# Reshaping a minibinder against UPF0102 protein EDC63_11773

The binder covers a surface of UPF0102 protein EDC63_11773, from Pseudomonadota, where a helix lies beside two strands and their connecting loop. Charged, polar and hydrophobic side chains all share this patch.

The target sequence: MKTTGDQAELLAASYLQKQGLNLLEKNYRCRYGEIDLILRDQKTLVFAEVRLRRNLNFGGAASSITPQKQTRLILTAQHFLGSQHNPPPCRFDVVLLNELSLTNIEWIKNAFGQ

The starting minibinder, 82 residues in three helices: MDEEDEDLRFAREMIEAFLKLIRRKKKRKGGKEGAWPLLIEFFEDEIEDAEEEGKEDDEFYADQAKMFRRILEFLKEKRKKR

Folding the sequences together gives this model.
């Protein structure tokens, strides 16, 4: 375990798996950026961004993702899907942690996209 | 293969995606002139963020900062020609 961000991602992944999602990838990277978690929720492919509420210095709601971040996440997700002829339905979720624990985790489905 | 060509393709895709997102938010006020400052800000912010992340000896972010600087230079050059 190297960073606070790595710890938050592990907790978020554990939480989502307990909710029934199957973890496919962690920290998927390409030239466009990085996606924290890629999971499957039944037939839907889920790209999840993990955030600590202590990082609310950006203004706006904690679940809010800037247009810049949304752009990079969308392009990174497309890169992940790149060679698939029949890509599955996809969505972008946010997992908000109040602290580095499983207490008070907030899971926001379809935080942006479309 | 030429890295510069790949960077230009990459830049086009990022710009198109970003413009699509901000156009949904702008209520269609008009003209394209309003997008230019947002594009500059986008890449300037991404350079700053990547350089902050690169301080942790993560070459991925260092490479991203270099790429975004190249894109920003390309955008500024295109503006001079238009």
């Amino acid at each position: 375990m190297k960073t606070t961000g790595d710890q938050a991602e592990l907790l978020a992944a554990s939480y989502l798996q307990k909710q029934g999602l199957n973890l496919l990838e962690k920290n998927y990277r390409c030239r466009y950026g990085e996606i924290d978690l890629i999971l499957r929720d039944q037939k839907t492919l889920v790209f999840a961004e993990v955030r600590l509420r202590r990082n609310l210095n950006f203004g706006g709601a904690a679940s809010s993702i800037t247009p810049q971040k949304q752009t990079r996440l969308i392009l990174t997700a497309q890169h992940f899907l790149g060679s698939q002829h029949n890509p599955p339905p996809c969505r972008f979720d946010v997992v908000l942690l109040n602290e580095l624990s499983l207490t008070n985790i907030e899971w926001i489905k379809n935080a942006f996209g479309q | 293969m030429d890295e510069e060509d790949e960077d230009l393709r990459f830049a086009r895709e990022m710009i198109e995606a970003f413009l699509k997102l901000i156009r949904r938010k702008k209520k269609r006020k008009g003209g394209k002139e309003g997008a230019w400052p947002l594009l500059i800000e986008f890449f300037e912010d991404e350079i700053e963020d990547a350089e902050e992340e690169g301080k942790e000896d993560d070459e991925f972010y260092a490479d991203q900062a270099k790429m975004f600087r190249r894109i920003l230079e390309f955008l500024k050059e295109k503006r001079k020609k238009r």

Every structure and every verdict on binding here comes from computation, not from experiment. Each step alters the baseline, the best design so far, and is compared with it.

## Y to H at position 61, Q to W at position 64

In the binder's third helix, Y61 hydrogen-bonds to target E34, and Q64 to target R72 and the backbone of R31. What do histidine and tryptophan do here?

The design ranks far lower, with no reliable placement on the target. Disrupted hydrogen bonds or tryptophan's bulk may be responsible.

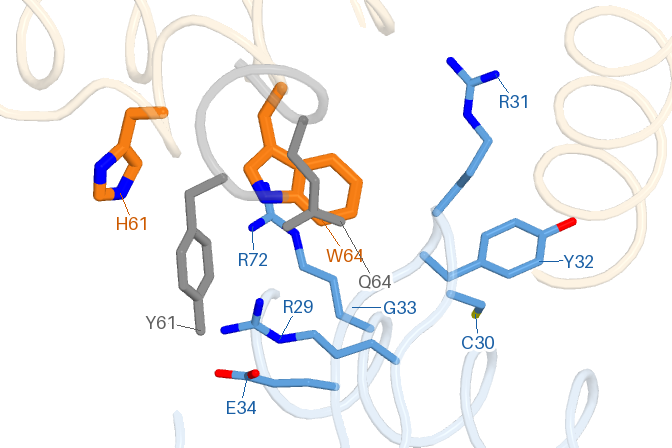
Y to H at position 61 and Q to W at position 64, with old side chains gray, new ones orange, and target residues including R31, E34 and R72 blue. These views use one predicted model apiece and draw its polar contacts as dashes; the discussion ignores those that don't recur across predictions.

## E to N at position 6, L to G at position 21

In the first helix, E6 grazes target R31 and L21 rests against target Q70. How do asparagine and glycine compare?

Predicted binding is reduced, and the binder's position becomes uncertain. Glycine removes a packing side chain and tends to loosen helices, either of which could contribute.

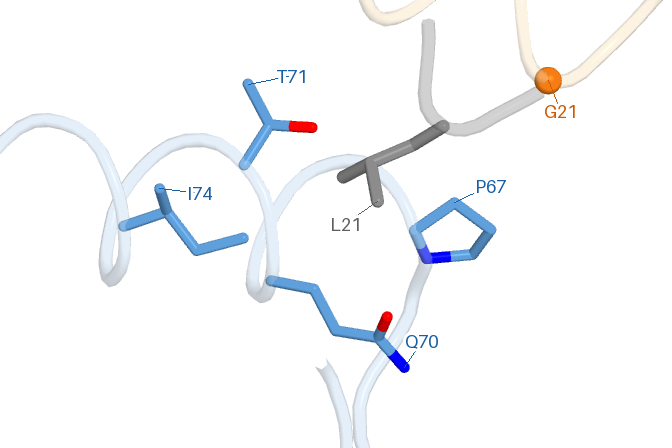
L to G at position 21, near target Q70 and T71.

## L to E at position 21

What if L21, lying against target Q70, becomes glutamate with nothing else altered?

This ranks lower and yields no dependable pose. The position probably prefers a hydrophobic side chain to a charge that is costly to shield from water.

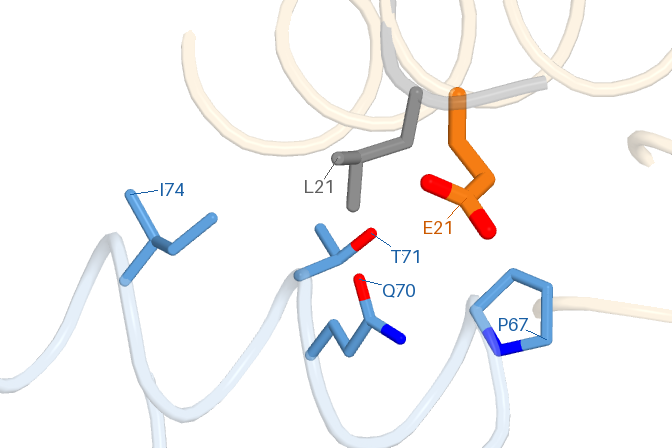
L to E at position 21, overlaid on the earlier pose near target Q70 and T71.

## Y to N at position 61, Q to Y at position 64

Binder Y61 bonds to target E34, and Q64 to target R31 and R72. What follows when they become asparagine and tyrosine?

The modelled interface deteriorates sharply, leaving no contacts that can be trusted. A ring may fit poorly at position 64, though either change could be to blame.

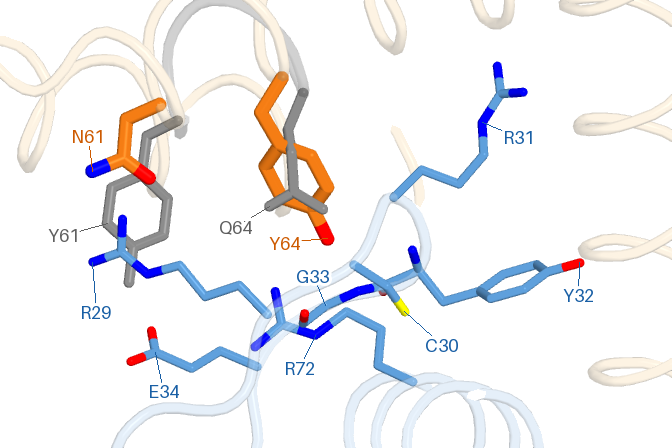
Y to N at position 61 and Q to Y at position 64, near target R31, E34 and R72.

## F to Y at positions 10 and 68

F10 in the first helix packs against target R31 and Y32, and F68 in the third against target R72. What does adding a hydroxyl to each ring do?

The pair is predicted to be damaging, and no clear pose emerges. One possibility is that a hydroxyl becomes buried without a partner.

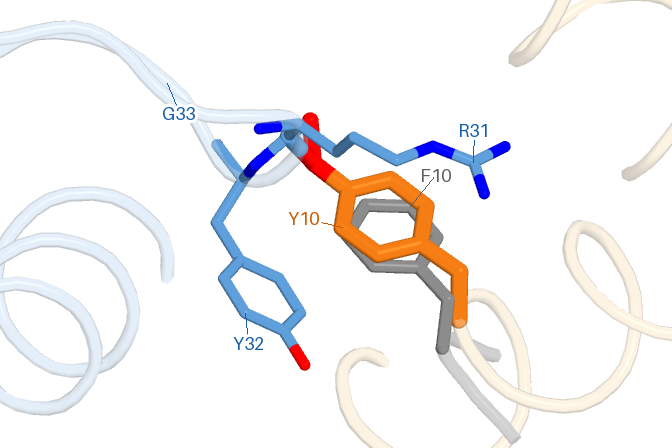
F to Y at position 10, near target R31 and Y32.

## F to Y at position 60, E to K at position 73

In the third helix, F60 lies across target R29, C30 and G33, while E73 has no lasting target contact. How do tyrosine and lysine fare?

The modelled interface improves, and both changes enter the baseline. Y60 still packs against R29 and now hydrogen-bonds to the backbone of C30 and G33. Satisfying exposed backbone groups is a likely benefit, although K73 is not tested separately.

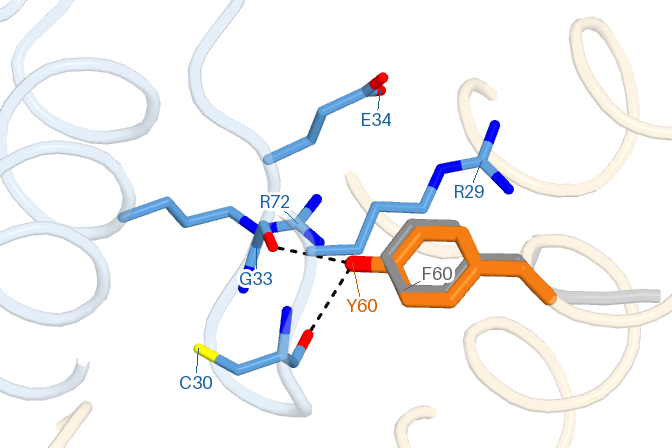
F to Y at position 60, near target R29, C30 and G33.

## M to E at position 14, E to N at position 41

M14 in the first helix touches target R72 and L75, while E41 in the second has no regular target partner. What comes of glutamate at 14 and asparagine at 41?

Predicted binding is greatly reduced, and the binder cannot be placed with confidence. Glutamate might seem a match for R72, but burying its charge beside L75 may cost more than that attraction returns.

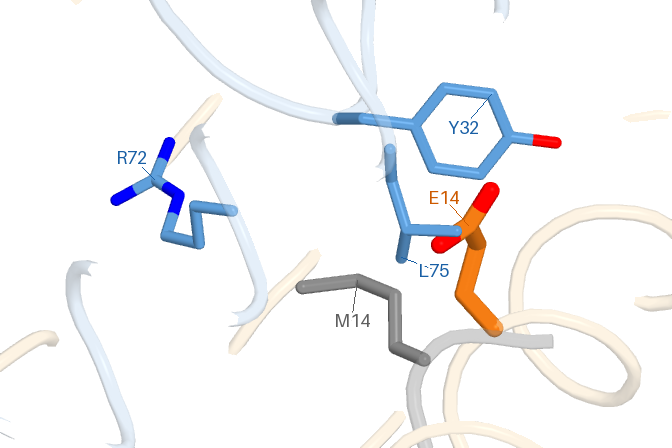
M to E at position 14, overlaid on the earlier pose near target Y32, R72 and L75.

## A to V at position 17, L to I at position 21

Along the baseline's first helix, A17 meets target L75, and L21 meets target Q70, T71 and I74. What is the effect of valine and isoleucine, which branch close to the backbone?

The design ranks higher, and both are kept. V17 reaches target T71, I74 and L75, and I21 covers P67, Q70 and T71, although binder M14 loses touch with R72. Together they probably fit the target helix more snugly.

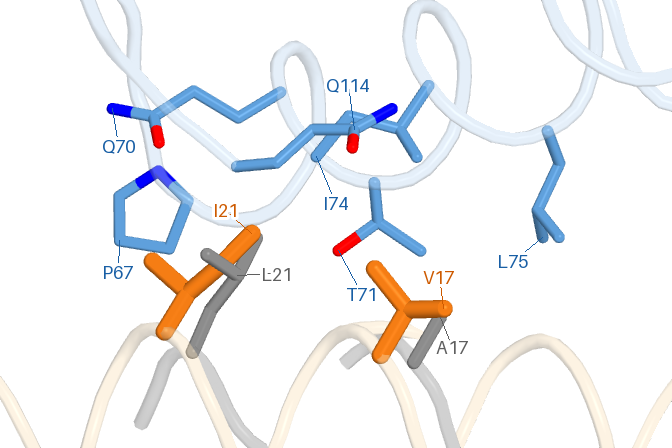
A to V at position 17 and L to I at position 21, near target P67, T71, I74 and L75.

## F to I at position 10

Binder F10 sets its ring against target R31 and Y32. How does isoleucine alone compare?

Predicted binding is improved, so I10 joins the baseline. It touches the same residues, while binder E13 gains packing with target L75 and binder Y61 loses a hydrogen bond to target R29. A compact hydrophobic group may fit better, but the contacts do not settle why.

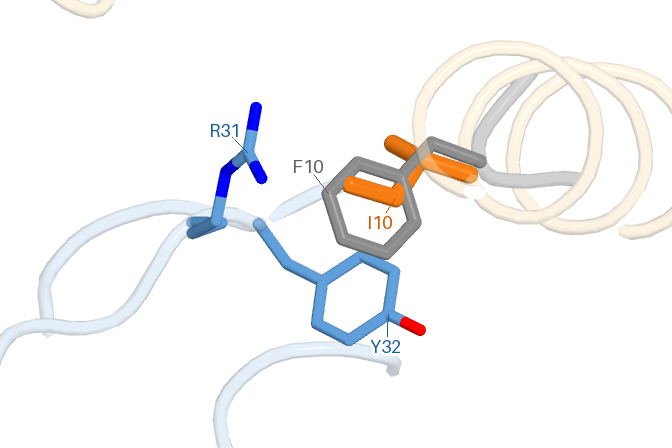
F to I at position 10, near target R31 and Y32.

## K to P at position 29, F to L at position 68

Binder K29 sits in a loop without a steady target partner, and F68 leans on target R72. What happens with proline and leucine?

The pair is predicted to be advantageous and is carried forward. L68 only brushes R72, and P29 makes no lasting contact. Binder M14 regains R72, D45 hydrogen-bonds to target Q68, and E46 shifts its packing from R72 to Q68. A stiffer loop or a smaller side chain may let the helices resettle.

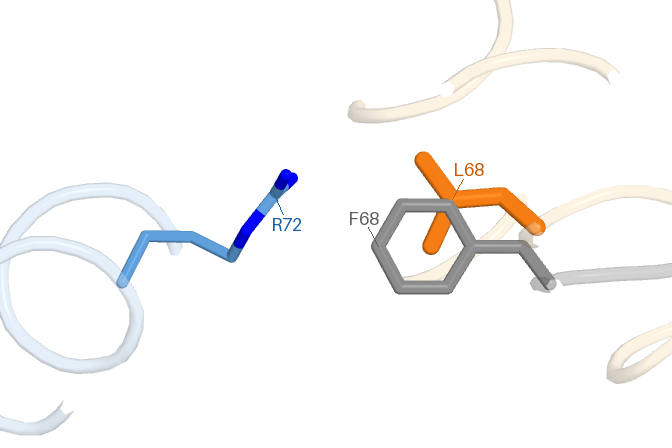
F to L at position 68, near target R72.

## F to Y at position 42, Y to A at position 60

F42 in the second helix contacts target Q68 and T71, while Y60 engages target R29, C30 and G33. Where do tyrosine at 42 and alanine at 60 leave the design?

It ranks far lower. Y42 keeps its neighbors, but A60 no longer holds the target, and binder E13, M14 and F18 each lose some packing. Losing the tyrosine at 60 likely outweighs new hydrogen bonds from binder E46 and D49 to Q68.

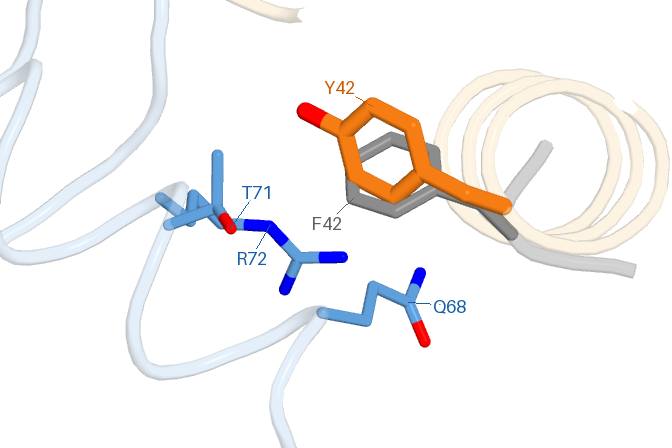
F to Y at position 42, near target Q68 and T71.

## M to F at position 14, L to A at position 39

Binder M14 nestles among target Y32, R72 and L75, while L39 in the second helix lacks a steady target contact. Do phenylalanine and alanine make a difference?

Predicted binding is essentially unchanged, and the baseline stays. F14 touches the same residues, suggesting that this site has room for a hydrophobic ring.

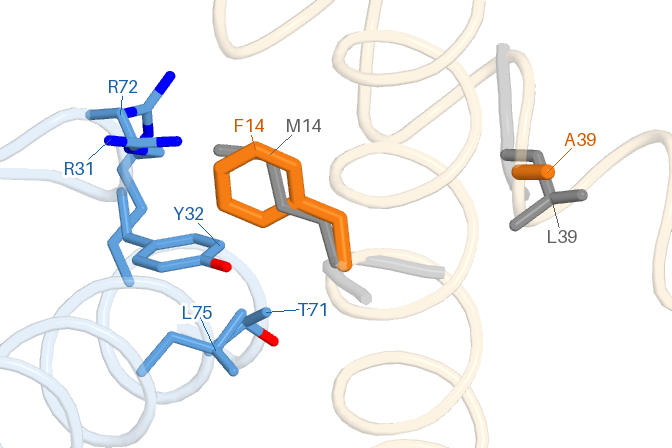
M to F at position 14 and L to A at position 39, with target Y32, R72 and L75.

## L to V at position 68

Binder L68 makes only glancing contact with target R72. What does shortening it to valine do?

The modelled interface deteriorates. V68 still skims R72 and binder E46 gains packing there, but M14, F18 and M67 lose theirs with target R72, T71 and R31, respectively. Leucine's size and shape may help position other binder side chains.

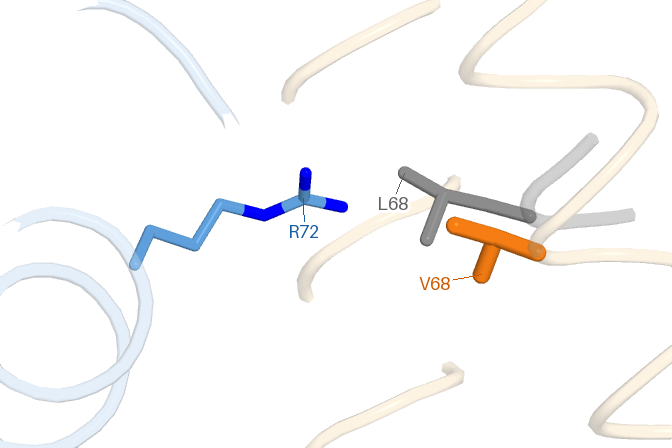
L to V at position 68, near target R72.

## R to E at position 23, E to K at position 53

Neither R23 in the first helix nor E53 in the second consistently touches the target. Does reversing both charges matter?

The swaps are predicted to be tolerated, but are not kept. K53 approaches the similarly charged target K69, and binder M67 loses contact with R31. Water may screen the repulsion enough to leave the ranking about level.

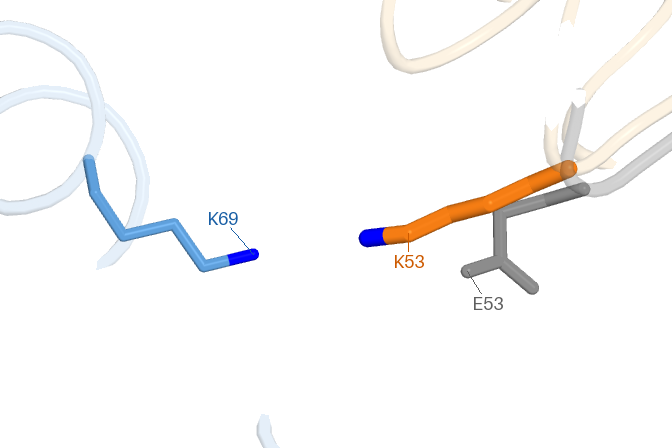
E to K at position 53, near target K69.

## E to Q at position 46, Y to M at position 60

E46 in the second helix touches target Q68 and forms a salt bridge with R72, while Y60 engages target R29, C30 and G33. How do glutamine and methionine perform?

They are predicted to be severely damaging. Q46 lies against Q68 and R72 without the salt bridge, and M60 keeps R29 without the backbone bonds. The first helix also sheds packing, and its R9 nears the positive target R31. The missing polar links are the likeliest cause, though their shares cannot be separated.

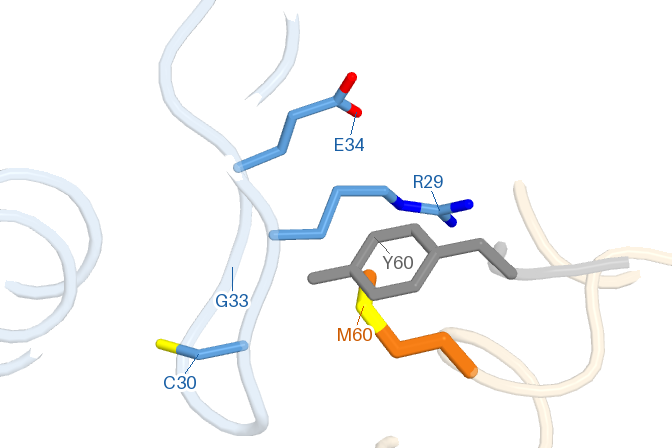
Y to M at position 60, near target R29, C30 and G33.

## E to Q at position 13, G to E at position 34

E13 in the first helix packs and hydrogen-bonds with target Y32, while binder G34, in a loop, has no stable contact. What do glutamine and glutamate bring?

The design ranks about the same, so the baseline stands. Q13 preserves both interactions and also touches target L75, while the loop glutamate finds no partner. Bonding to Y32 apparently needs no charge.

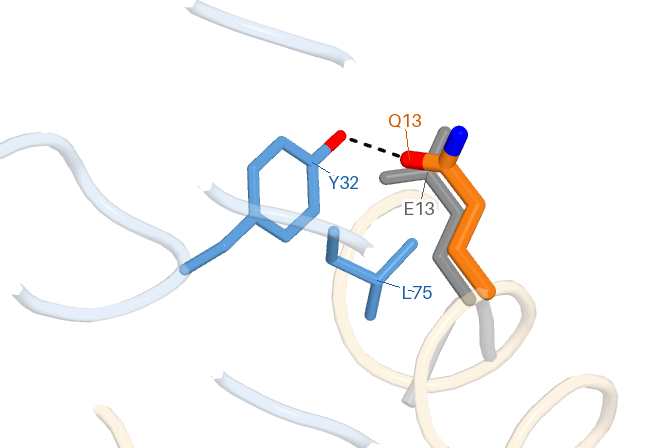
E to Q at position 13, near target Y32 and L75.

## R to K at position 24, Y to F at position 61

R24 in the first helix just reaches target G113 and Q114, and Y61 hydrogen-bonds to target E34. What results from lysine and phenylalanine?

Predicted binding is about the same, and neither is adopted. K24 packs against Q114 and bonds to its backbone, while F61 only grazes target R29 and E34. The effects could cancel, or both could be small.

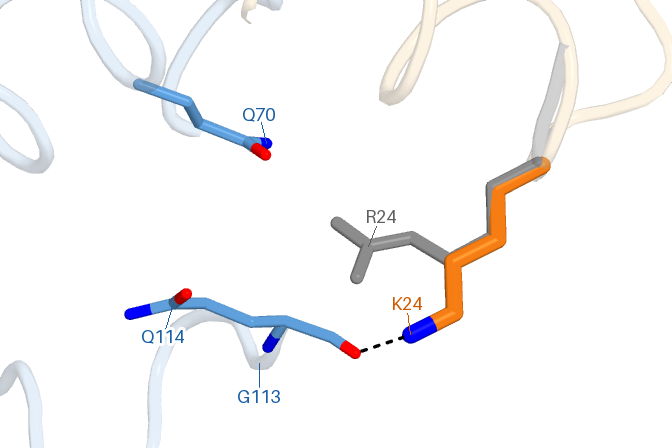
R to K at position 24, near target G113 and Q114.

## M to L at position 14, Y to R at position 61

Binder M14 spans target Y32, R72 and L75, and Y61 bonds to target E34. How does the interface respond to leucine and arginine?

The modelled interface deteriorates greatly. L14 retains only L75, and R61 brings a positive charge close to target R72. Reduced packing and repulsion could both contribute.

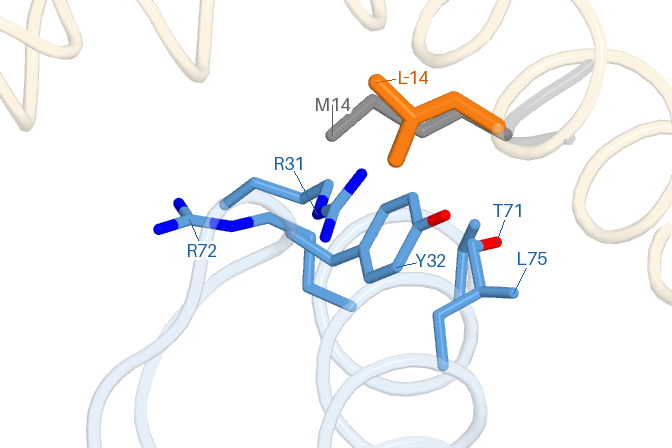
M to L at position 14, near target Y32, R72 and L75.

## Y to F at position 61

Binder Y61 hydrogen-bonds to target E34. What if removing its hydroxyl is the only change?

The design ranks about level with the baseline, which is retained. F61 has only faint contact with target R29 and E34, so the hydrogen bond appears dispensable.

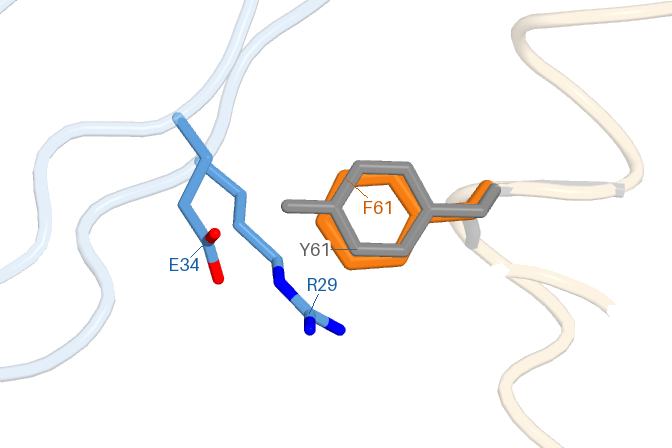
Y to F at position 61, near target R29 and E34.

## What this target wants from a binder

The best design ranks far higher than the start and has a confidently predicted interface. It carries I10, V17, I21, P29, Y60, L68 and K73.

Its sequence: MDEEDEDLRIAREMIEVFLKIIRRKKKRPGGKEGAWPLLIEFFEDEIEDAEEEGKEDDEYYADQAKMLRRILKFLKEKRKKR

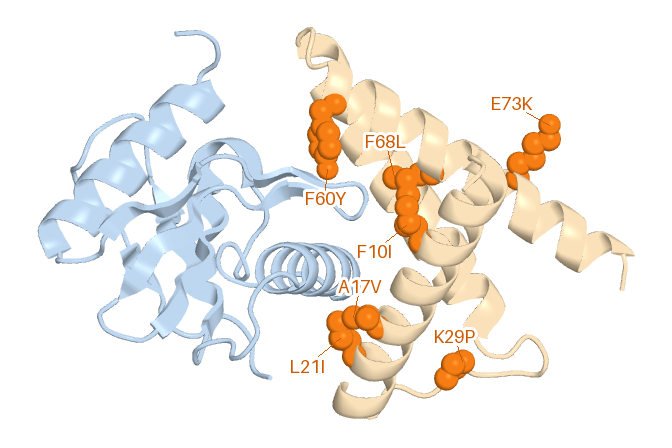
The final complex, with the target pale blue, the binder pale orange and side chains that differ from the start as orange spheres.

Against the target helix, the predictions favor hydrophobic side chains: branched V17 and I21 alongside F18 and F42, with methionine or phenylalanine at position 14 reaching across to target Y32. Isoleucine suits position 10, and leucine at 68 seems to support the interface indirectly.

Around this patch, they favor tyrosine at 60, bonded to the target backbone at C30 and G33. The best model also keeps Q64's hydrogen bonds and pairs acids with the target's arginines: E6 and D7 with R31, E46 with R72, and D58 with R29. Glutamine at 13 and phenylalanine at 61 are predicted to be tolerated.

Single changes argue against glutamate at 21 and valine at 68. Less certainly, because they come from paired changes, the predictions disfavor glutamate or leucine at 14, glycine at 21, a neutral residue at 46, alanine or methionine at 60, arginine at 61 and bulky rings at 64.